Researcher: How does a binder cover a hydrophobic helix face while also satisfying the polar loops and arginine beside it? That is the problem at this site on a bacterial TfoX N-terminal domain-containing protein.

The target is: MTLDGDLLNTLAPDASRKSQIDEVLLKLPGVKAKKISGLDAYFVDDKMFACISGNGVGLRVPAATAIDLQFSRGDVVPFQPGGMASSREWIQINRADAADYERDIELFRASLEFVKGARTR

The starting nanobody is: QVQLQESGGGLVQPGGSLRLSCAASGFTFSTIQLSWVRQAPGEGREWVSVIYTDDDATYYVDSVKGRFTIARDNVKNTLYLLMDSLKSDDTAVYYCAKLENLGPFNSRFYWGQGTQVTVSS

Structure prediction before any mutation:
Amino acid sequence: MTLDGDLLNTLAPDASRKSQIDEVLLKLPGVKAKKISGLDAYFVDDKMFACISGNGVGLRVPAATAIDLQFSRGDVVPFQPGGMASSREWIQINRADAADYERDIELFRASLEFVKGARTR
Amino acid sequence: QVQLQESGGGLVQPGGSLRLSCAASGFTFSTIQLSWVRQAPGEGREWVSVIYTDDDATYYVDSVKGRFTIARDNVKNTLYLLMDSLKSDDTAVYYCAKLENLGPFNSRFYWGQGTQVTVSS
């Protein structure tokens, strides 16, 4: 592996990566992008369900799903947006090629439905 | 910096019981979760149980529900796994793990060295 590839991922325009993530997330029904305190975030019904976080996508999921994914997928790590509160319902999905987030679309749909249903609790 | 040491493993007959302990030392800042993870011979790691530190919510993989209990003692800084009704399929090296929040994009697992549990007739 060349260091040029890794360096370009660190120094290349984040707008290209954001545009590719937008192509996946904004085609989901009712999803809107909004920048919150410098964070590129994605909302449904005014509830944040995803964000661009470091070298990946943060995604809100049920806690049992988060545990299952963080131990079953090598590209999934724990994530805690905005500090300490209620971190168990979040993961970060790391994909080197942002076009590959298309393969997570069913997980994104599940997250969207989870977040919409959280109001009933 | 953070050090974890498991103990309490051993050889036990099917139907028997064991209590695993994980003593933590070193400075801890903001622990998010504590967990037990096992690895059977020739297999990948499998999470067994998780406890979250903010409200002590517990989670178990389906194969151990009703038989295993995760607990912690904050005074002794020790995590426990109480294992009842042991089966040969529970044979594995058991690791404790601690997830620390080091910042919004900086969380880290710390792992113990493992303790062997062998269930054999």

Modeller: Every structure and binding effect here is computed, not measured. Numbering runs sequentially along each chain, without an antibody scheme. Initially, the binder's framework meets target Ile67 and Phe71, CDR2 meets target Arg88, and CDR3 reaches target Pro78 through Gln80.

Researcher: Binder Ser35 grazes target Phe71, and binder Asn101 hydrogen-bonds to target Gln80. Is Ser35→Ile + Asn101→Arg bad news for binding?

Modeller: Neither good nor bad, by prediction. Isoleucine packs against Phe71 and arginine keeps the hydrogen bond. The parent, meaning the best design so far, changes only when a mutant improves on it.

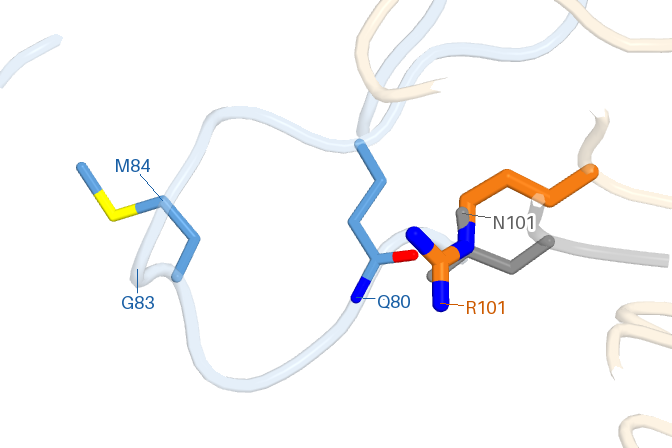
Asn101→Arg near target Gln80, Gly83 and Met84, with the old side chain gray, the new orange and target residues blue. Throughout, dashed lines are the polar contacts of just the one model drawn; only those that persist from model to model count as bonds in the text.

Researcher: Binder Phe109 rests on target Phe71. Would Phe109→Val mature affinity?

Modeller: No, predicted affinity erodes. No reliable pose emerges, but valine may be too short to reach the ring.

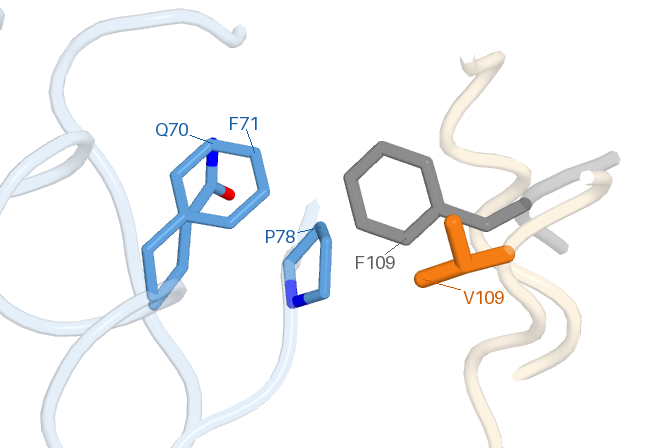
Phe109→Val overlaid on the parent's pose, near target Gln70, Phe71 and Pro78.

Researcher: Binder Ile32 and Pro104 both brush target Gln80. Is binding preserved with Ile32→Asn + Pro104→Ser?

Modeller: Yes, essentially, in the model. Asparagine finds no steady partner, Ser104 gains a backbone hydrogen bond with target Asn94, and binder Phe105 leaves target Ser53. These changes may cancel.

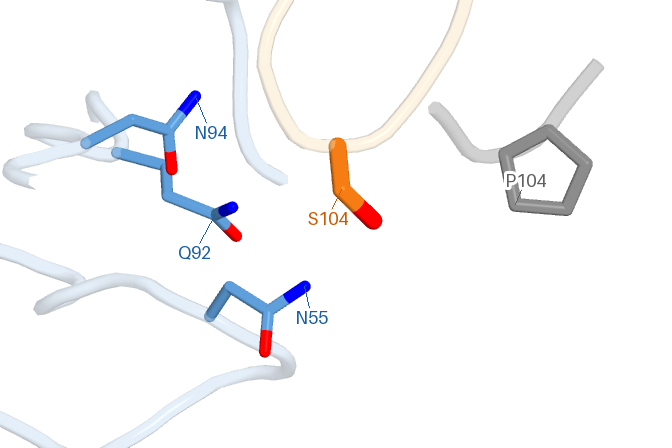
Pro104→Ser near target Asn55, Gln92 and Asn94, with the parent overlaid on the mutant's pose.

Researcher: Binder Tyr52 lies against target Arg88. Does Tyr52→Asn improve or spoil binding?

Modeller: It badly spoils predicted binding, leaving the pose uncertain. Asparagine probably cannot replace the broad aromatic face that supports arginine.

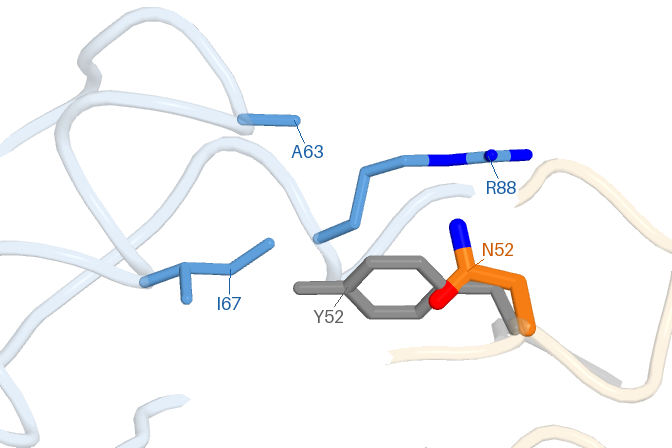
Tyr52→Asn overlaid on the parent's pose, near target Ala63, Ile67 and Arg88.

Researcher: Is Tyr52→Leu, at that same contact, bad news?

Modeller: Yes, predicted binding is far worse, again without a dependable pose. Hydrophobicity alone seems insufficient here.

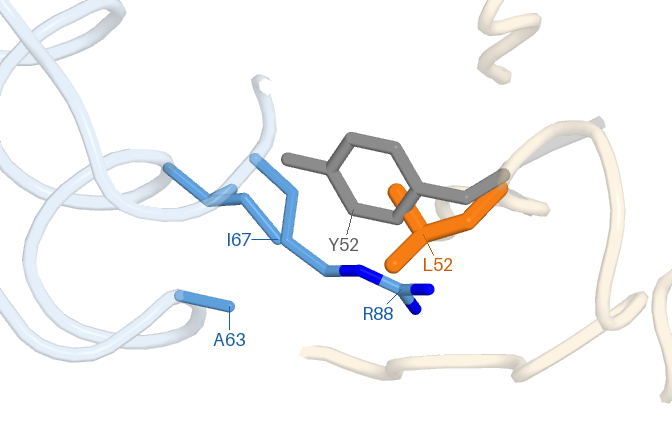
Tyr52→Leu overlaid on the parent's pose, near target Ala63, Ile67 and Arg88.

Researcher: Binder Asp54 forms a salt bridge with target Arg88, and binder Phe109 contacts target Phe71. Would Asp54→His + Phe109→Leu mature affinity?

Modeller: Yes, predicted affinity rises, and this becomes the parent. Histidine has no steady contact, but binder Ala57 now packs against Arg88 and binder Tyr59 hydrogen-bonds to it, perhaps compensating. Leucine still reaches Phe71, suggesting that position needs no ring. Neither mutation can be credited alone.

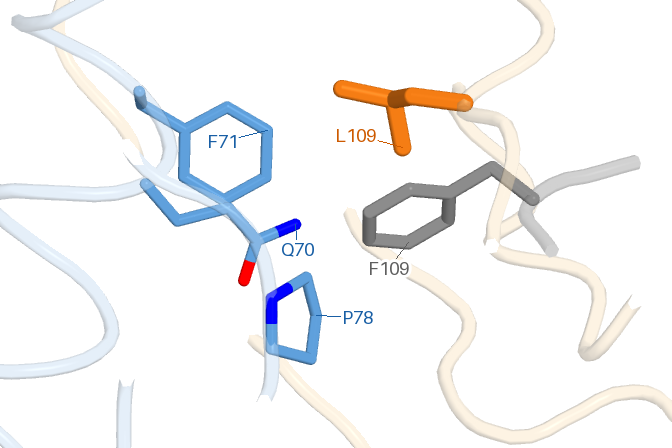
Phe109→Leu near target Gln70, Phe71 and Pro78.

Researcher: Binder Leu99 touches target Pro78. Is binding preserved with Leu99→Trp?

Modeller: Preserved and improved, by prediction, so it is carried forward. Tryptophan spans target Gln70, Val77 and Pro78, probably filling space between helix and strand. Binder Ile32 and Asn101 also gain packing, against target Pro78 and Gln80 respectively.

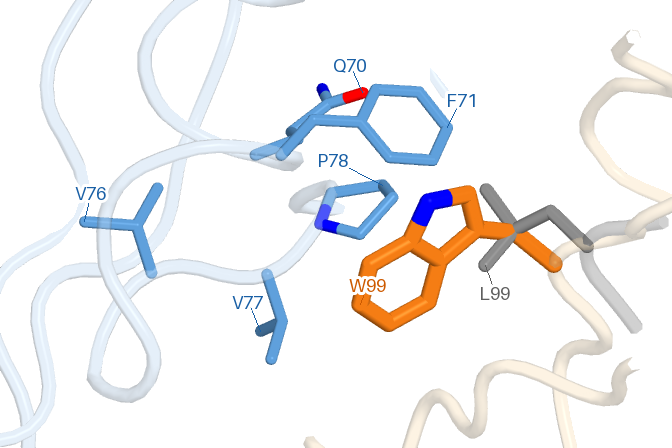
Leu99→Trp near target Gln70, Val77 and Pro78.

Researcher: Binder Asn101 packs and hydrogen-bonds with target Gln80, while binder Arg108 has no steady contact. Does Asn101→Ala + Arg108→Glu improve or spoil binding?

Modeller: It improves modelled binding, and both mutations join the parent. Alanine only grazes Gln80, glutamate finds no steady partner, and binder Phe105 gains a backbone hydrogen bond with target Gln92. CDR3 may settle differently, but the mutated residues' own contacts don't explain the gain.

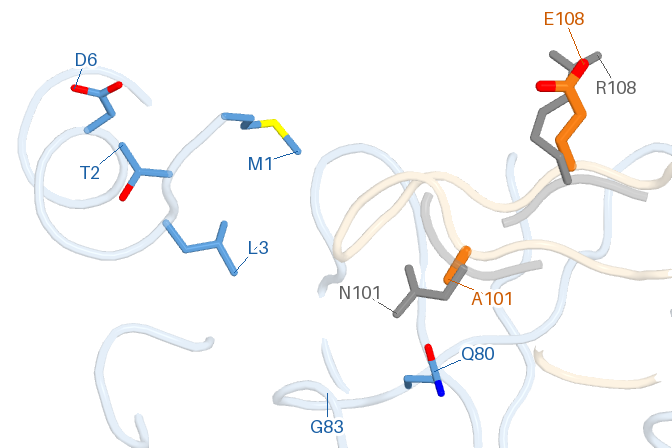
Asn101→Ala + Arg108→Glu near target Met1, Leu3, Asp6 and Gln80.

Researcher: Binder Leu34 makes no lasting target contact. Is Leu34→Met bad news?

Modeller: Yes, predicted binding falls sharply. Methionine makes none either. Hydrogen bonds to target Ser86 and Asn94 appear elsewhere, but binder Ile32, Ser35 and Phe105 lose packing. Leucine may position the loops from within.

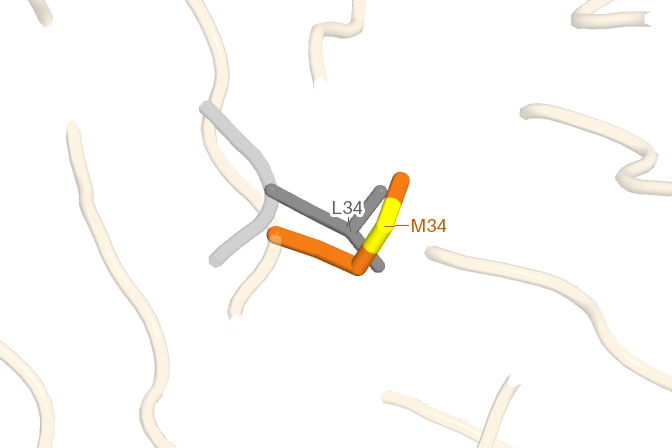
Leu34→Met, with no target residue close enough to draw.

Researcher: Binder Tyr52 now touches target Ile67 and Arg88, and binder Trp99 spans target Gln70, Val77 and Pro78. Would Tyr52→Ala + Trp99→Ser mature affinity?

Modeller: No, computed affinity erodes severely, with no trustworthy pose. Removing both rings probably strips away too much packing surface.

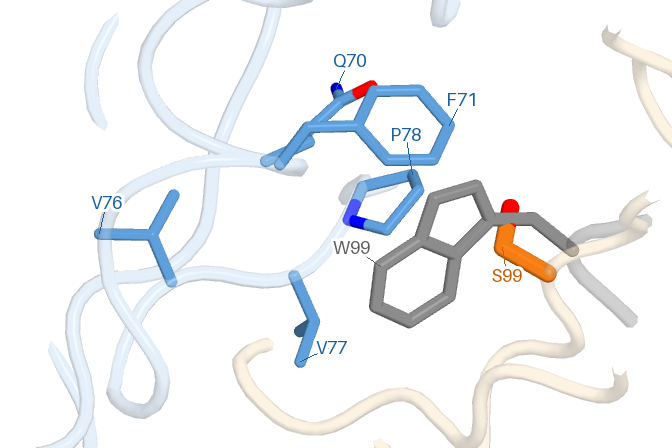
Trp99→Ser overlaid on the parent's pose, near target Gln70, Val77 and Pro78.

Researcher: Binder Gln33 hydrogen-bonds to target Gln70, and binder Tyr59 covers target Ala63 and Ile67. Is binding preserved with Gln33→Met + Tyr59→Arg?

Modeller: Yes, predicted binding is essentially level, so the parent stays. Methionine trades the hydrogen bond for packing against target Phe71. Arginine covers what tyrosine did, plausibly using its hydrocarbon stem.

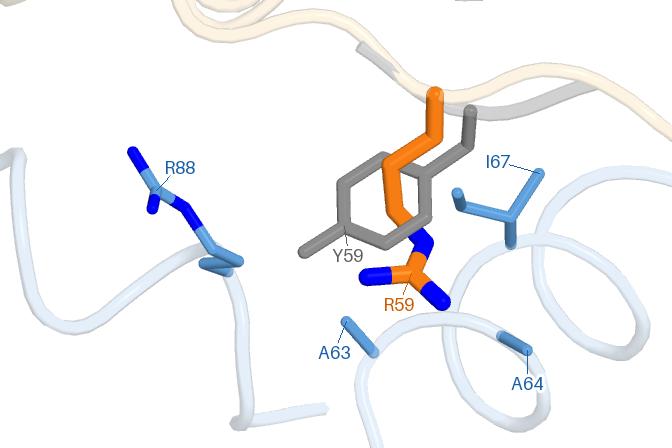
Tyr59→Arg near target Ala63, Ile67 and Arg88.

Researcher: Binder Val50 sits against target Ile67. Does Val50→Tyr improve or spoil binding?

Modeller: It greatly spoils modelled binding. The pose shifts, tyrosine meets target Gln70 and Phe71, and binder Ser35 and Val37 lose Phe71. The ring seems too bulky for the original fit.

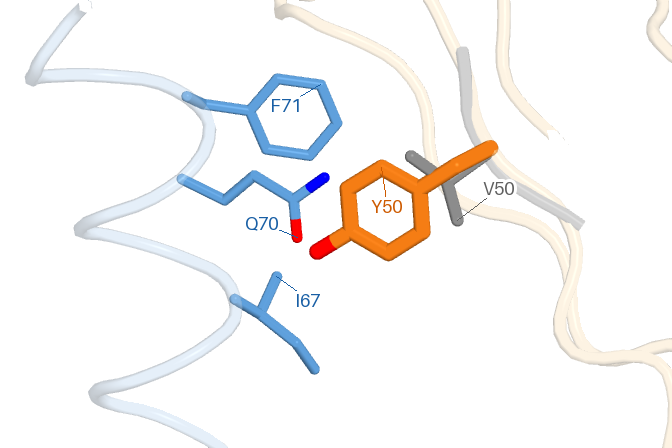
Val50→Tyr near target Ile67, Gln70 and Phe71, with the parent overlaid on the mutant's pose.

Researcher: Binder Ile32 rests on target Pro78, and binder Ala101 skims target Gln80. Is Ile32→Arg + Ala101→Tyr bad news?

Modeller: Yes, very bad, by prediction. Both new residues engage Gln80, but position 32 leaves Pro78 and binder Ser107 leaves target Val77. Loop contacts apparently cannot repay the lost strand packing.

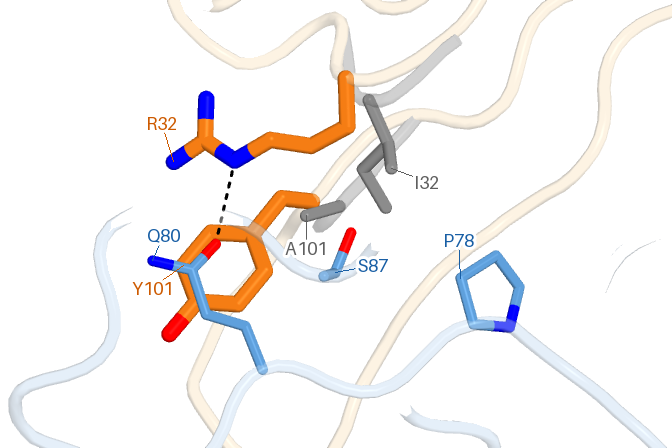
Ile32→Arg + Ala101→Tyr near target Pro78, Gln80 and Ser87.

Researcher: Binder His54 now packs against target Ala85 and hydrogen-bonds to its backbone. Binder Phe105 covers target Ser53, Gly54 and Phe79. Would His54→Asp + Phe105→Tyr mature affinity?

Modeller: No, expected affinity erodes. Aspartate merely brushes target Ser86, and tyrosine loses Phe79 while keeping the other contacts. Either loss could be responsible.

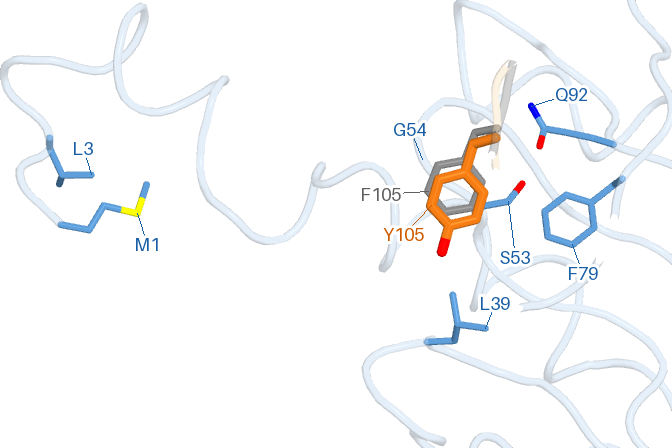
Phe105→Tyr near target Ser53, Gly54, Phe79 and Gln92.

Researcher: Is binding preserved with His54→Asp + Trp99→Leu, reverting the residues that hold target Ala85 and span target Gln70, Val77 and Pro78?

Modeller: No, predicted binding is much reduced. The salt bridge to target Arg88 returns, but leucine reaches only Pro78, and binder Ile32, Ser35 and Ala57 lose contacts. Broad packing seems worth more than that charge pair.

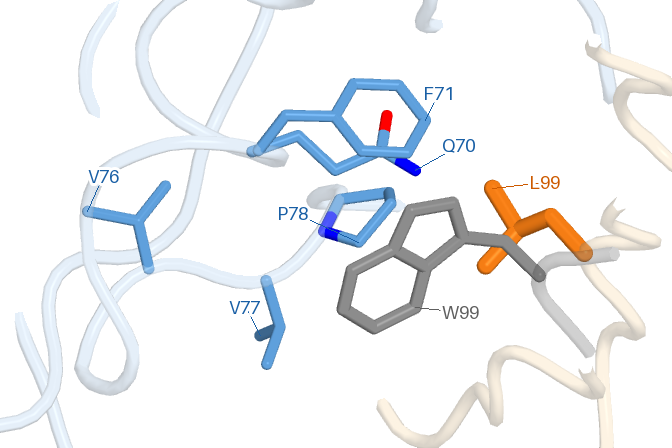
Trp99→Leu near target Gln70, Val77 and Pro78.

Researcher: Binder Tyr52 bridges target Ile67 and Arg88. Does Tyr52→Gln improve or spoil binding?

Modeller: It spoils computed binding severely. Glutamine keeps Arg88 but misses Ile67, and binder Ala57 loses Arg88. As with asparagine and leucine, the missing ring is the likely cause.

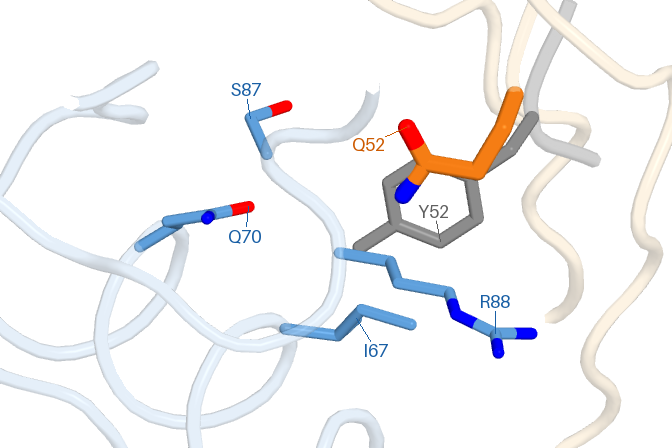
Tyr52→Gln near target Ile67, Gln70, Ser87 and Arg88.

Researcher: Binder Ile32 contacts target Pro78, and binder Phe105 lies on target Ser53, Gly54 and Phe79. Is Ile32→Asn + Phe105→His bad news?

Modeller: Yes, predicted binding weakens. Asparagine hydrogen-bonds to target Ser86 and histidine to Ser53, but they give up Pro78 and Phe79. Those bonds compete with water and probably repay less than nonpolar burial.

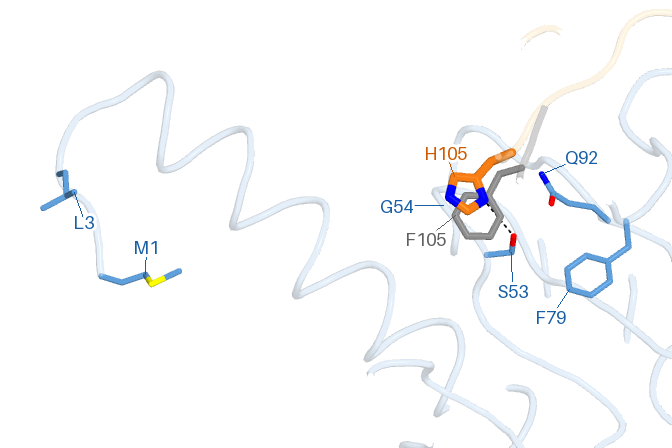
Phe105→His near target Ser53, Gly54, Phe79 and Gln92.

Researcher: Binder Leu109 leans on target Phe71. Would Leu109→Ser mature affinity?

Modeller: No, modelled affinity drops steeply. Serine makes no steady contact, and binder Phe105 and Ser107 lose some packing. Together with valine's result, this suggests the position needs a sizeable hydrophobic residue.

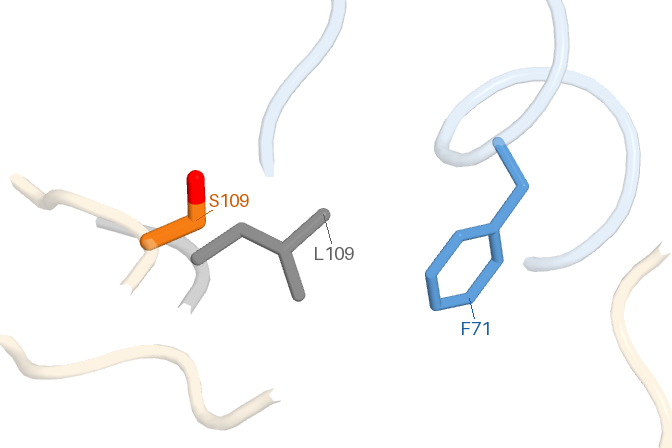
Leu109→Ser near target Phe71.

Researcher: Which design is best overall?

Modeller: The one carrying Asp54→His + Leu99→Trp + Asn101→Ala + Arg108→Glu + Phe109→Leu. It is predicted to bind far better than the start, with a confidently modelled interface.

Its sequence is: QVQLQESGGGLVQPGGSLRLSCAASGFTFSTIQLSWVRQAPGEGREWVSVIYTHDDATYYVDSVKGRFTIARDNVKNTLYLLMDSLKSDDTAVYYCAKWEALGPFNSELYWGQGTQVTVSS

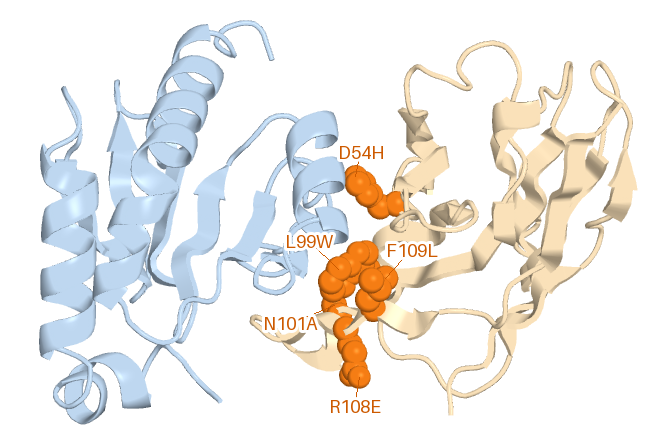
The final complex, with the target pale blue, the binder pale orange and side chains that differ from the start as orange spheres.

Researcher: What does this target want from a binder?

Modeller: The predictions favor hydrophobic cover for target Ile67 and Phe71, supplied by binder Val37, Trp47, Trp111, a compact Val50 and leucine or phenylalanine at 109. They favor binder rings at Tyr52, against target Ile67 and Arg88, and at Trp99, between helix and strand. Paired mutations suggest, less firmly, keeping binder Ile32, His54 and Phe105, along with Ala101 and Glu108 together, while positions 33 and 59 seem more tolerant.

They disfavor bulk at binder position 50, small residues at 109, removing the rings at 52 or 99, disturbing Leu34, and trading nonpolar packing for extra hydrogen bonds or a salt bridge.